User: The target is a bacterial acylphosphatase.

Target sequence: MENERSGDGSKAGRGWRVEGRVQGVGFRWFVQEKATRLGLAGWVRNEADGSVRVEARGSPEAMARLEEALAVGPPSAEVRGVKEVPSRPVEEGEGFEIRHQGASR

Starting binder: SMKKAYEYMKKFLEEIKNFDPELYEKKKNDMADAFMKAVYNALMSGKYKTAEEIADATLNGLMKEEPLSFLKDHPELAEKVRKLLLELVKEILQ

Folding the sequences together gives this model.
Amino acid sequence: MENERSGDGSKAGRGWRVEGRVQGVGFRWFVQEKATRLGLAGWVRNEADGSVRVEARGSPEAMARLEEALAVGPPSAEVRGVKEVPSRPVEEGEGFEIRHQGASR
Amino acid sequence: SMKKAYEYMKKFLEEIKNFDPELYEKKKNDMADAFMKAVYNALMSGKYKTAEEIADATLNGLMKEEPLSFLKDHPELAEKVRKLLLELVKEILQ
């Protein structure tokens, strides 16, 4: 039922795509640490095109601070852009996860 | 600040690359995240007092992370990693 809405429901979150030299530099951990301290639920994932995809749900203030942190990134990163993208529903629950692209162990 | 940890994360990844370039290329992204996680957790736990204790706890934490569990089978590489971690922790604590 809620999945049929255009994304303006009470569980709305924000999504971003981070572009630049942002993989292999600890970016996903950086995002997880920042989002966890901000009380956000969601996830971060590397994309095949070299970008990092972030989804977060929580207070508008916390999500804005996360966005600011994404634009900076960790010291080894070179962030060239942070684009807001349509958010995906984030499951009810807690925590902020690193999601993997199915890399073997 | 964790800025020094990112410098040492690069050194750590170079050691893995020198040891097994195929493993490095396959898992470097996950290894980078695991390194930062283990360093942060050991430092923030509050359980350890000396740089040596923190470095040992960090190494143990790395070995629990799936992309780095292979370190248990390679004590010479694990010792190189322990030495890098000790240097990092001493810099963080001074």

Reply: Every structure described here, and every gain, loss or lack of change, is a computational estimate rather than a measurement.

User: The first candidate changes the binder's Tyr6 to Leu, Lys10 to His and Asp30 to Tyr. Tyr6 rests on the target's Pro74 and Pro75, Lys10 grazes Ser76, and Asp30 forms a salt bridge with Arg28 and a hydrogen bond with His100. What happens?

Reply: It ranks far worse, so the starting design remains the template, the base for further mutations. No reliable binding arrangement emerges. Losing an aromatic ring against the prolines or a negative charge beside Arg28 could each be costly, but the effects cannot be separated.

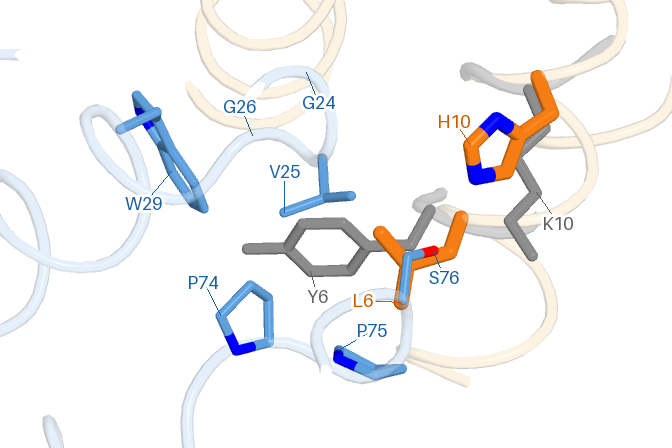
Tyr6 to Leu and Lys10 to His, overlaid on the earlier pose near the target's Pro74, Pro75 and Ser76, with old side chains gray, new ones orange and target residues blue. Dashes in these pictures mark polar contacts in a single prediction; only those that persist from model to model count as bonds in the text.

User: What about Asn29 to Asp, in the binder's second helix? The Asn hydrogen-bonds to the backbone of the target's Gly24, and its own backbone bonds to Arg28.

Reply: Predicted affinity is higher, and this becomes the template. Asp29 keeps those bonds, adds a hydrogen bond to the target's Asn46 and lies against Gln23, although binder Tyr40 loses contact with the target's Glu33. A carboxylate of nearly the same size as the amide probably suits these hydrogen-bond donors and the nearby positive Arg28.

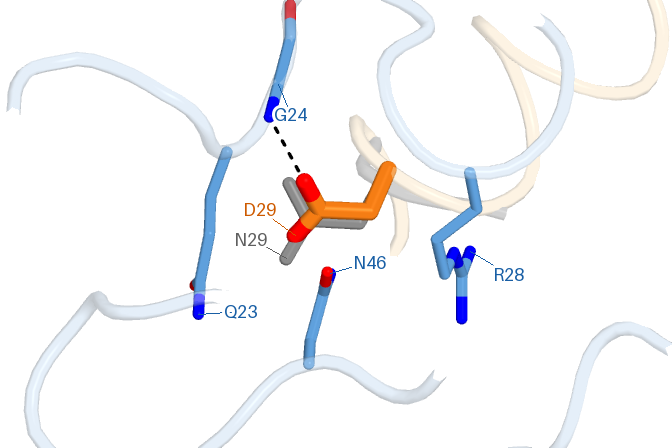
Asn29 to Asp, with the target's Gln23, Gly24, Arg28 and Asn46.

User: Next come Met9 to Val and Tyr40 to Met. They touch the target's Val25 and Trp29, respectively.

Reply: The pair comes out far behind in the prediction. Met40 still meets Trp29, and binder Tyr6 gains contact with the target's Phe30, but Val9 leaves Val25 and only brushes Gly24. Valine's short reach and lower helix preference may be responsible, as may the missing ring at 40.

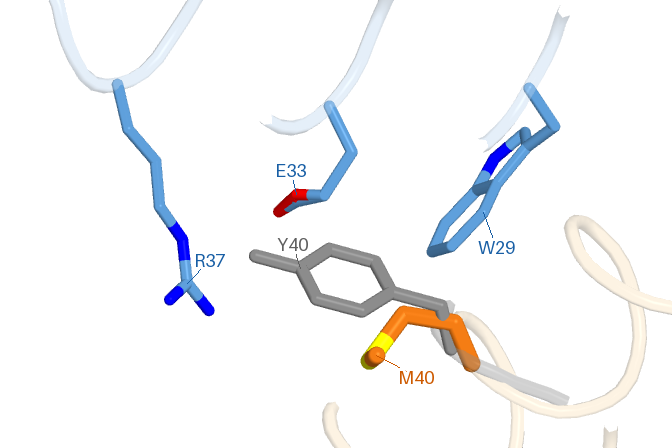
Tyr40 to Met, with the target's Trp29, Glu33 and Arg37.

User: And Met36 to Lys alone? This methionine in the second helix sits against the target's Trp29.

Reply: That is predicted to destabilize the complex severely, leaving no dependable pose. Lysine is similarly long and flexible, but it probably brings a charge into a spot that needs nonpolar contact with the tryptophan ring.

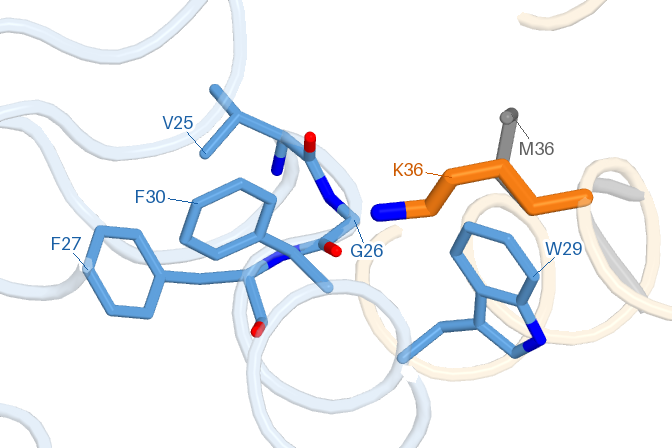
Met36 to Lys, overlaid on the earlier pose near the target's Val25, Trp29 and Phe30.

User: How about Lys10 to Gln with Tyr40 to His? In the template, Lys10 has no stable contact with the target, while Tyr40 leans on its Trp29.

Reply: This is a better predicted binder, and both mutations carry forward. Gln10 hydrogen-bonds to the backbone of the target's Gly24, and His40 keeps a ring against Trp29. The added bond is a plausible explanation, though neither mutation is tested alone.

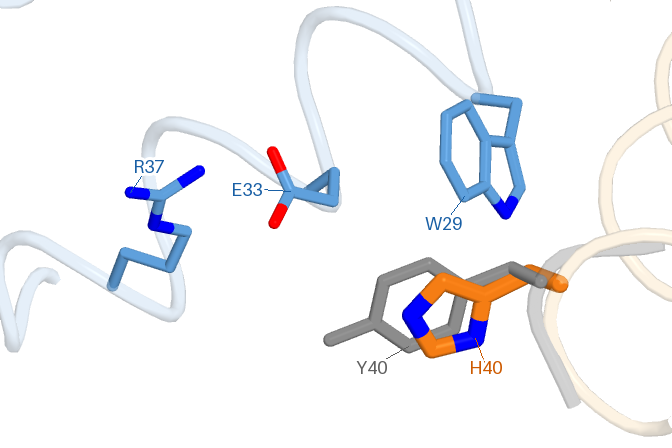
Tyr40 to His, with the target's Trp29, Glu33 and Arg37.

User: Now three neighbors change: Lys28 to Thr, Asp29 to His and Asp30 to Asn. Lys28 touches the target's Gly24, Asp29 engages Gln23, Gly24, Arg28 and Asn46, and Asp30 pairs with Arg28 and His100.

Reply: Predicted affinity is much lower, and the binder cannot be placed with confidence. Both aspartates lose their charge, which likely undermines the polar network around the target's Arg28. Threonine's weak helix preference may contribute too.

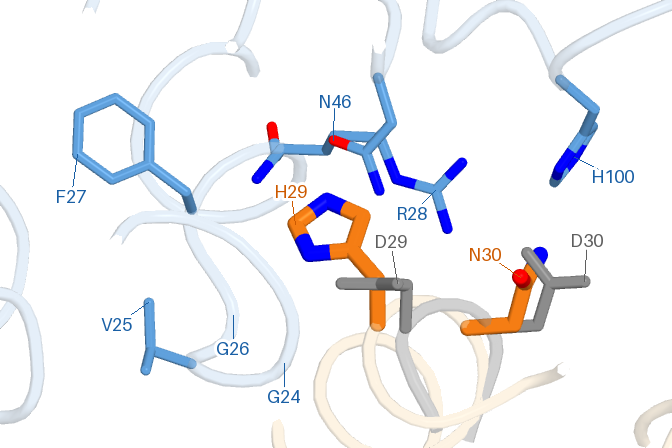
Asp29 to His and Asp30 to Asn, overlaid on the earlier pose near the target's Gly24, Arg28, Asn46 and His100.

User: Take Tyr6 to Arg, Asp29 to Glu and Asp33 to Glu. Tyr6 contacts the target's Trp29, Pro74 and Pro75, and Asp29 sits among Gln23, Gly24, Arg28 and Asn46. Asp33 lies against Arg28, Trp29 and Ile98, making a salt bridge to the arginine and a hydrogen bond to the tryptophan's backbone.

Reply: The candidate ranks far worse, with no trustworthy pose. The acids keep their charge, but an extra carbon may carry each past its partners. Arg6 also puts a charge on a largely nonpolar patch, so the cause is uncertain.

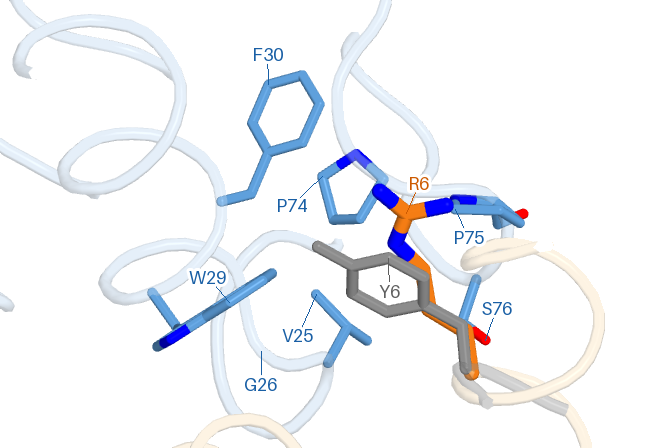
Tyr6 to Arg, overlaid on the earlier pose near the target's Trp29, Phe30, Pro74 and Pro75.

User: What does Met9 to His do? The methionine, in the first helix, contacts the target's Val25.

Reply: It falls far behind the template in the prediction. His9 still touches Val25 and hydrogen-bonds to the target's Gly24 backbone, but binder Gln10 loses its own bond there. The bond is merely traded, and a rigid polar ring probably fits Val25 less well than flexible, nonpolar methionine.

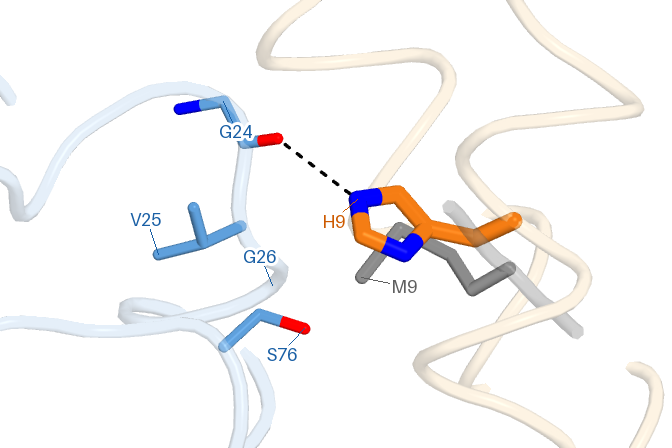
Met9 to His, with the target's Gly24, Val25, Gly26 and Ser76.

User: Consider Tyr6 to Gln, Asp33 to Gln and Met36 to Phe. All three original residues touch the target's Trp29. Tyr6 also covers Pro74 and Pro75, and Asp33 meets Ile98 and bridges to Arg28.

Reply: The result is a much poorer predicted binder whose position is unresolved. It gives up a ring and a salt bridge, and the bulkier Phe36 may crowd Trp29. Any of these could account for the drop.

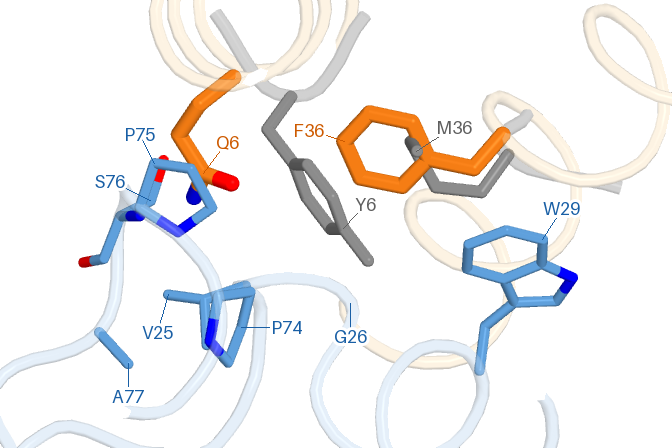
Tyr6 to Gln and Met36 to Phe, overlaid on the earlier pose near the target's Trp29, Pro74 and Pro75.

User: What of Met2 to Phe, Lys3 to Glu and Leu23 to Ala? Met2 only skims the target's Trp29, Lys3 rests on Pro75, and Leu23 has no lasting target contact.

Reply: Together they are predicted to stabilize the complex, and all three enter the template. Phe2 settles against Trp29, Glu3 keeps only a faint contact with Pro75, and Ala23 stays off the target. Extra aromatic contact with the tryptophan is the likeliest benefit, though its share is not isolated.

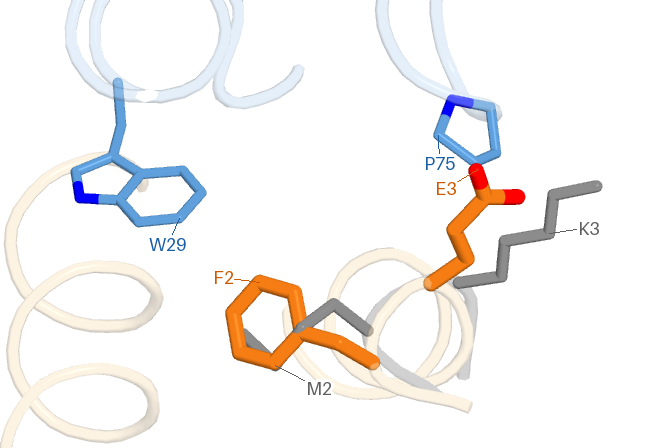
Met2 to Phe and Lys3 to Glu, with the target's Trp29 and Pro75.

User: Then there are Tyr6 to Phe, Lys27 to Tyr and Lys37 to Tyr. Tyr6 nestles among the target's Trp29, Phe30, Pro74 and Pro75. Lys27 makes no regular contact, and Lys37 just grazes Trp29.

Reply: This combination ranks far worse. Phe6 keeps the same partners and adds the target's Gly26, while neither new tyrosine gains anything. Elsewhere, binder Phe2 loses Trp29 and binder Asp33 loses Ile98. That suggests a shifted fit, but the contacts do not show which mutation causes it.

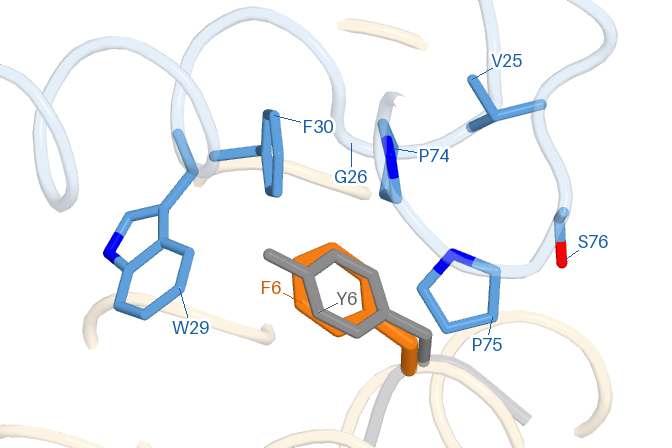
Tyr6 to Phe, with the target's Gly26, Trp29, Phe30, Pro74 and Pro75.

User: Suppose the mutations are Phe2 to Ile, Asp30 to Glu and Lys64 to Glu. Phe2 lies on the target's Trp29, Asp30 bonds to Arg28 and His100, and Lys64, in the third helix, has no steady partner on the target.

Reply: Predicted affinity drops sharply. Ile2 no longer holds Trp29, and Glu64 stays clear of the target. Glu30 keeps its bonds and presses against His100, but binder Asp29 loses its Gln23 contact and its backbone bond to Arg28. The longer acid may displace its neighbor, compounding the loss of the ring.

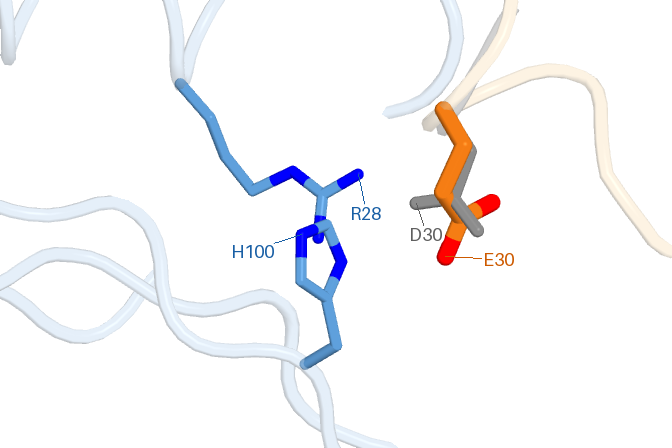
Asp30 to Glu, with the target's Arg28 and His100.

User: What about Met31 to Gln in the second helix and Lys83 to Glu in the fifth? Neither original residue consistently touches the target.

Reply: The candidate comes out behind in the prediction. The new residues make no steady target contacts either, so the interface offers no explanation. An effect on the binder's own fold or charge is possible.

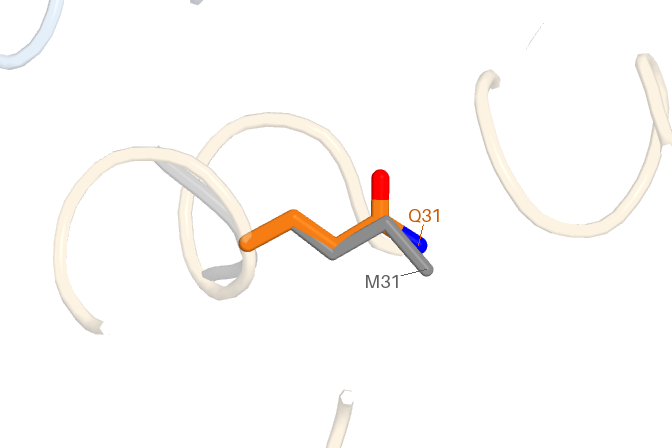
Met31 to Gln, with no target residue close enough to be drawn.

User: Next are Glu3 to Gln, Asp30 to His and Lys37 to Trp. Glu3 and Lys37 lightly touch the target's Pro75 and Trp29, respectively, and Asp30 bonds to Arg28 and His100.

Reply: These are predicted to destabilize the complex greatly, and no convincing pose remains. Histidine cannot replace the salt bridge to Arg28, making it the main suspect, though the bulk of Trp37 could also interfere.

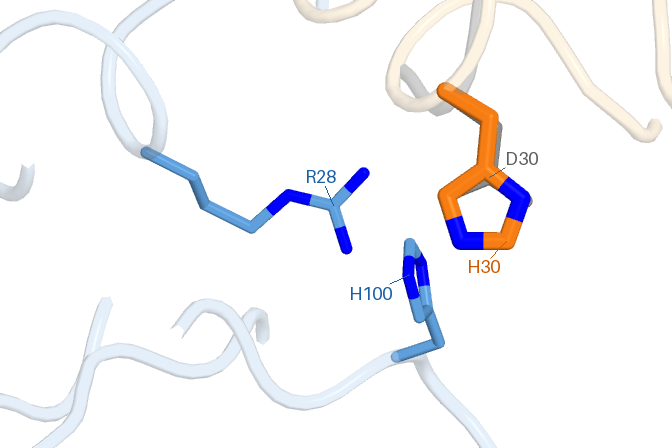
Asp30 to His, overlaid on the earlier pose beside the target's Arg28 and His100.

User: And at those same positions, with the same original contacts, Glu3 to Arg, Asp30 to Ala and Lys37 to Met?

Reply: This too is a far poorer predicted binder, without a reliable placement. Alanine's methyl group can bond with neither Arg28 nor His100 of the target. Every candidate that removes the charge at binder position 30 loses its pose, which points to that charge, although each carries other mutations.

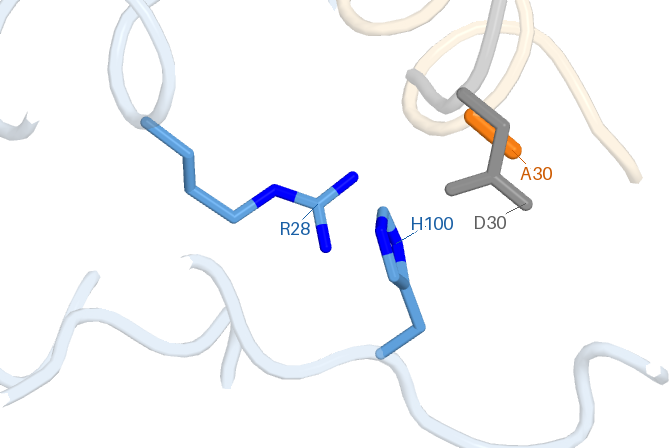
Asp30 to Ala, with the target's Arg28 and His100.

User: How does Met31 to Gln fare by itself? The methionine has no steady target contact.

Reply: It ranks worse, so the earlier decline does not require Lys83 to Glu. Gln31 also stays off the target. Perhaps methionine helps pack the binder's helices and so positions Asp29, Asp30 and Asp33, but the contacts cannot confirm this.

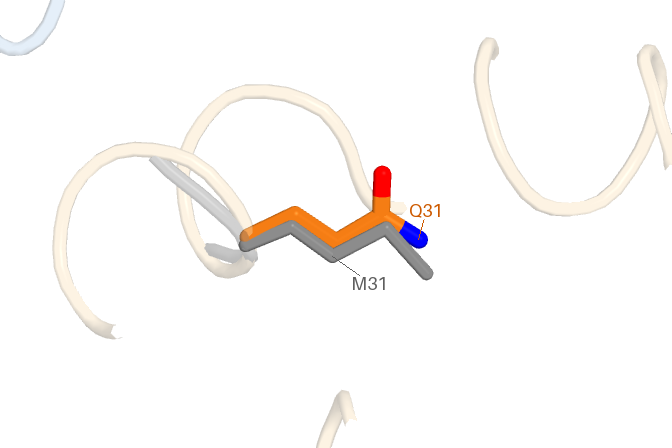
Met31 to Gln, with no target residue within drawing range.

User: What happens with Ala32 to Gln and His40 to Phe? Ala32 brushes the target's Gly26, and His40 sits against its Trp29.

Reply: Predicted affinity is far lower, and the pose becomes uncertain. Glutamine may not fit where the binder's helix passes so close to Gly26. Phe40 retains a ring, as Tyr and His do, so crowding at 32 seems likelier, though unproven.

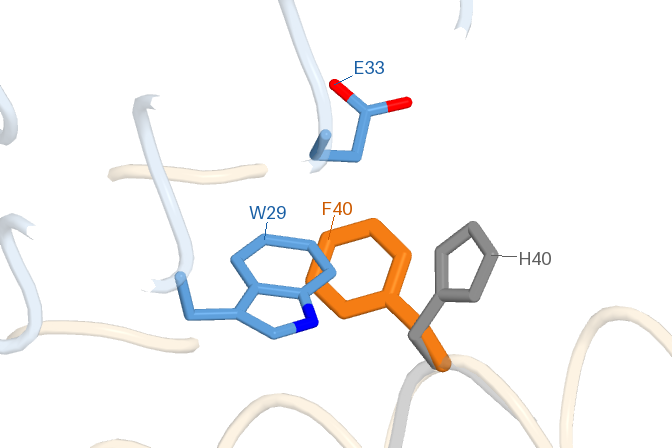
His40 to Phe, overlaid on the earlier pose near the target's Trp29 and Glu33.

User: Which design is best overall, and what does this target want from a binder?

Reply: The best is the current template, carrying Met2 to Phe, Lys3 to Glu, Lys10 to Gln, Leu23 to Ala, Asn29 to Asp and Tyr40 to His. It ranks far better than the start, with a confidently predicted interface.

Final binder: SFEKAYEYMQKFLEEIKNFDPEAYEKKKDDMADAFMKAVHNALMSGKYKTAEEIADATLNGLMKEEPLSFLKDHPELAEKVRKLLLELVKEILQ

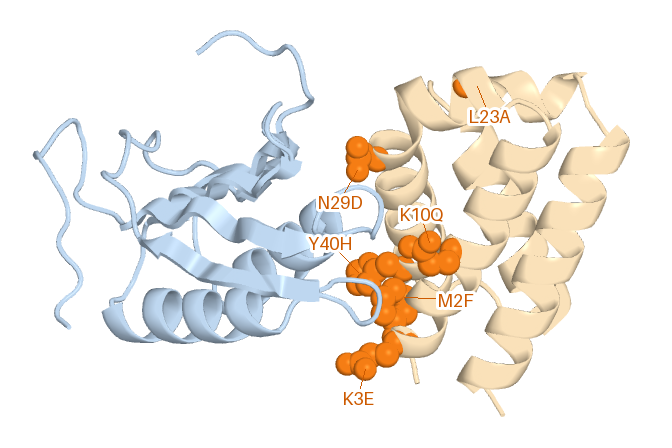
The final complex, with the target pale blue, the binder pale orange and side chains that differ from the start as orange spheres.

The predictions favor short acidic side chains at binder positions 29, 30 and 33, gathered around the target's Arg28 and also reaching its Gly24, Asn46 and His100. They favor surrounding the target's Trp29 with rings at 2, 6 and 40 and nonpolar methionine at 36, with Tyr6 also covering Phe30, Pro74 and Pro75. The target's Gly24 and Val25 loop appears to suit flexible, nonpolar Met9 beside hydrogen-bonding Gln10.

Single mutations argue against Lys at 36, His at 9 and Gln at 31, even though position 31 lies off the interface. More tentatively, since the evidence comes from combined mutations, the predictions favor keeping position 32 small and avoiding longer or neutral replacements for the three aspartates, the loss of the ring at 2 or 6, and bulky aromatics at 37.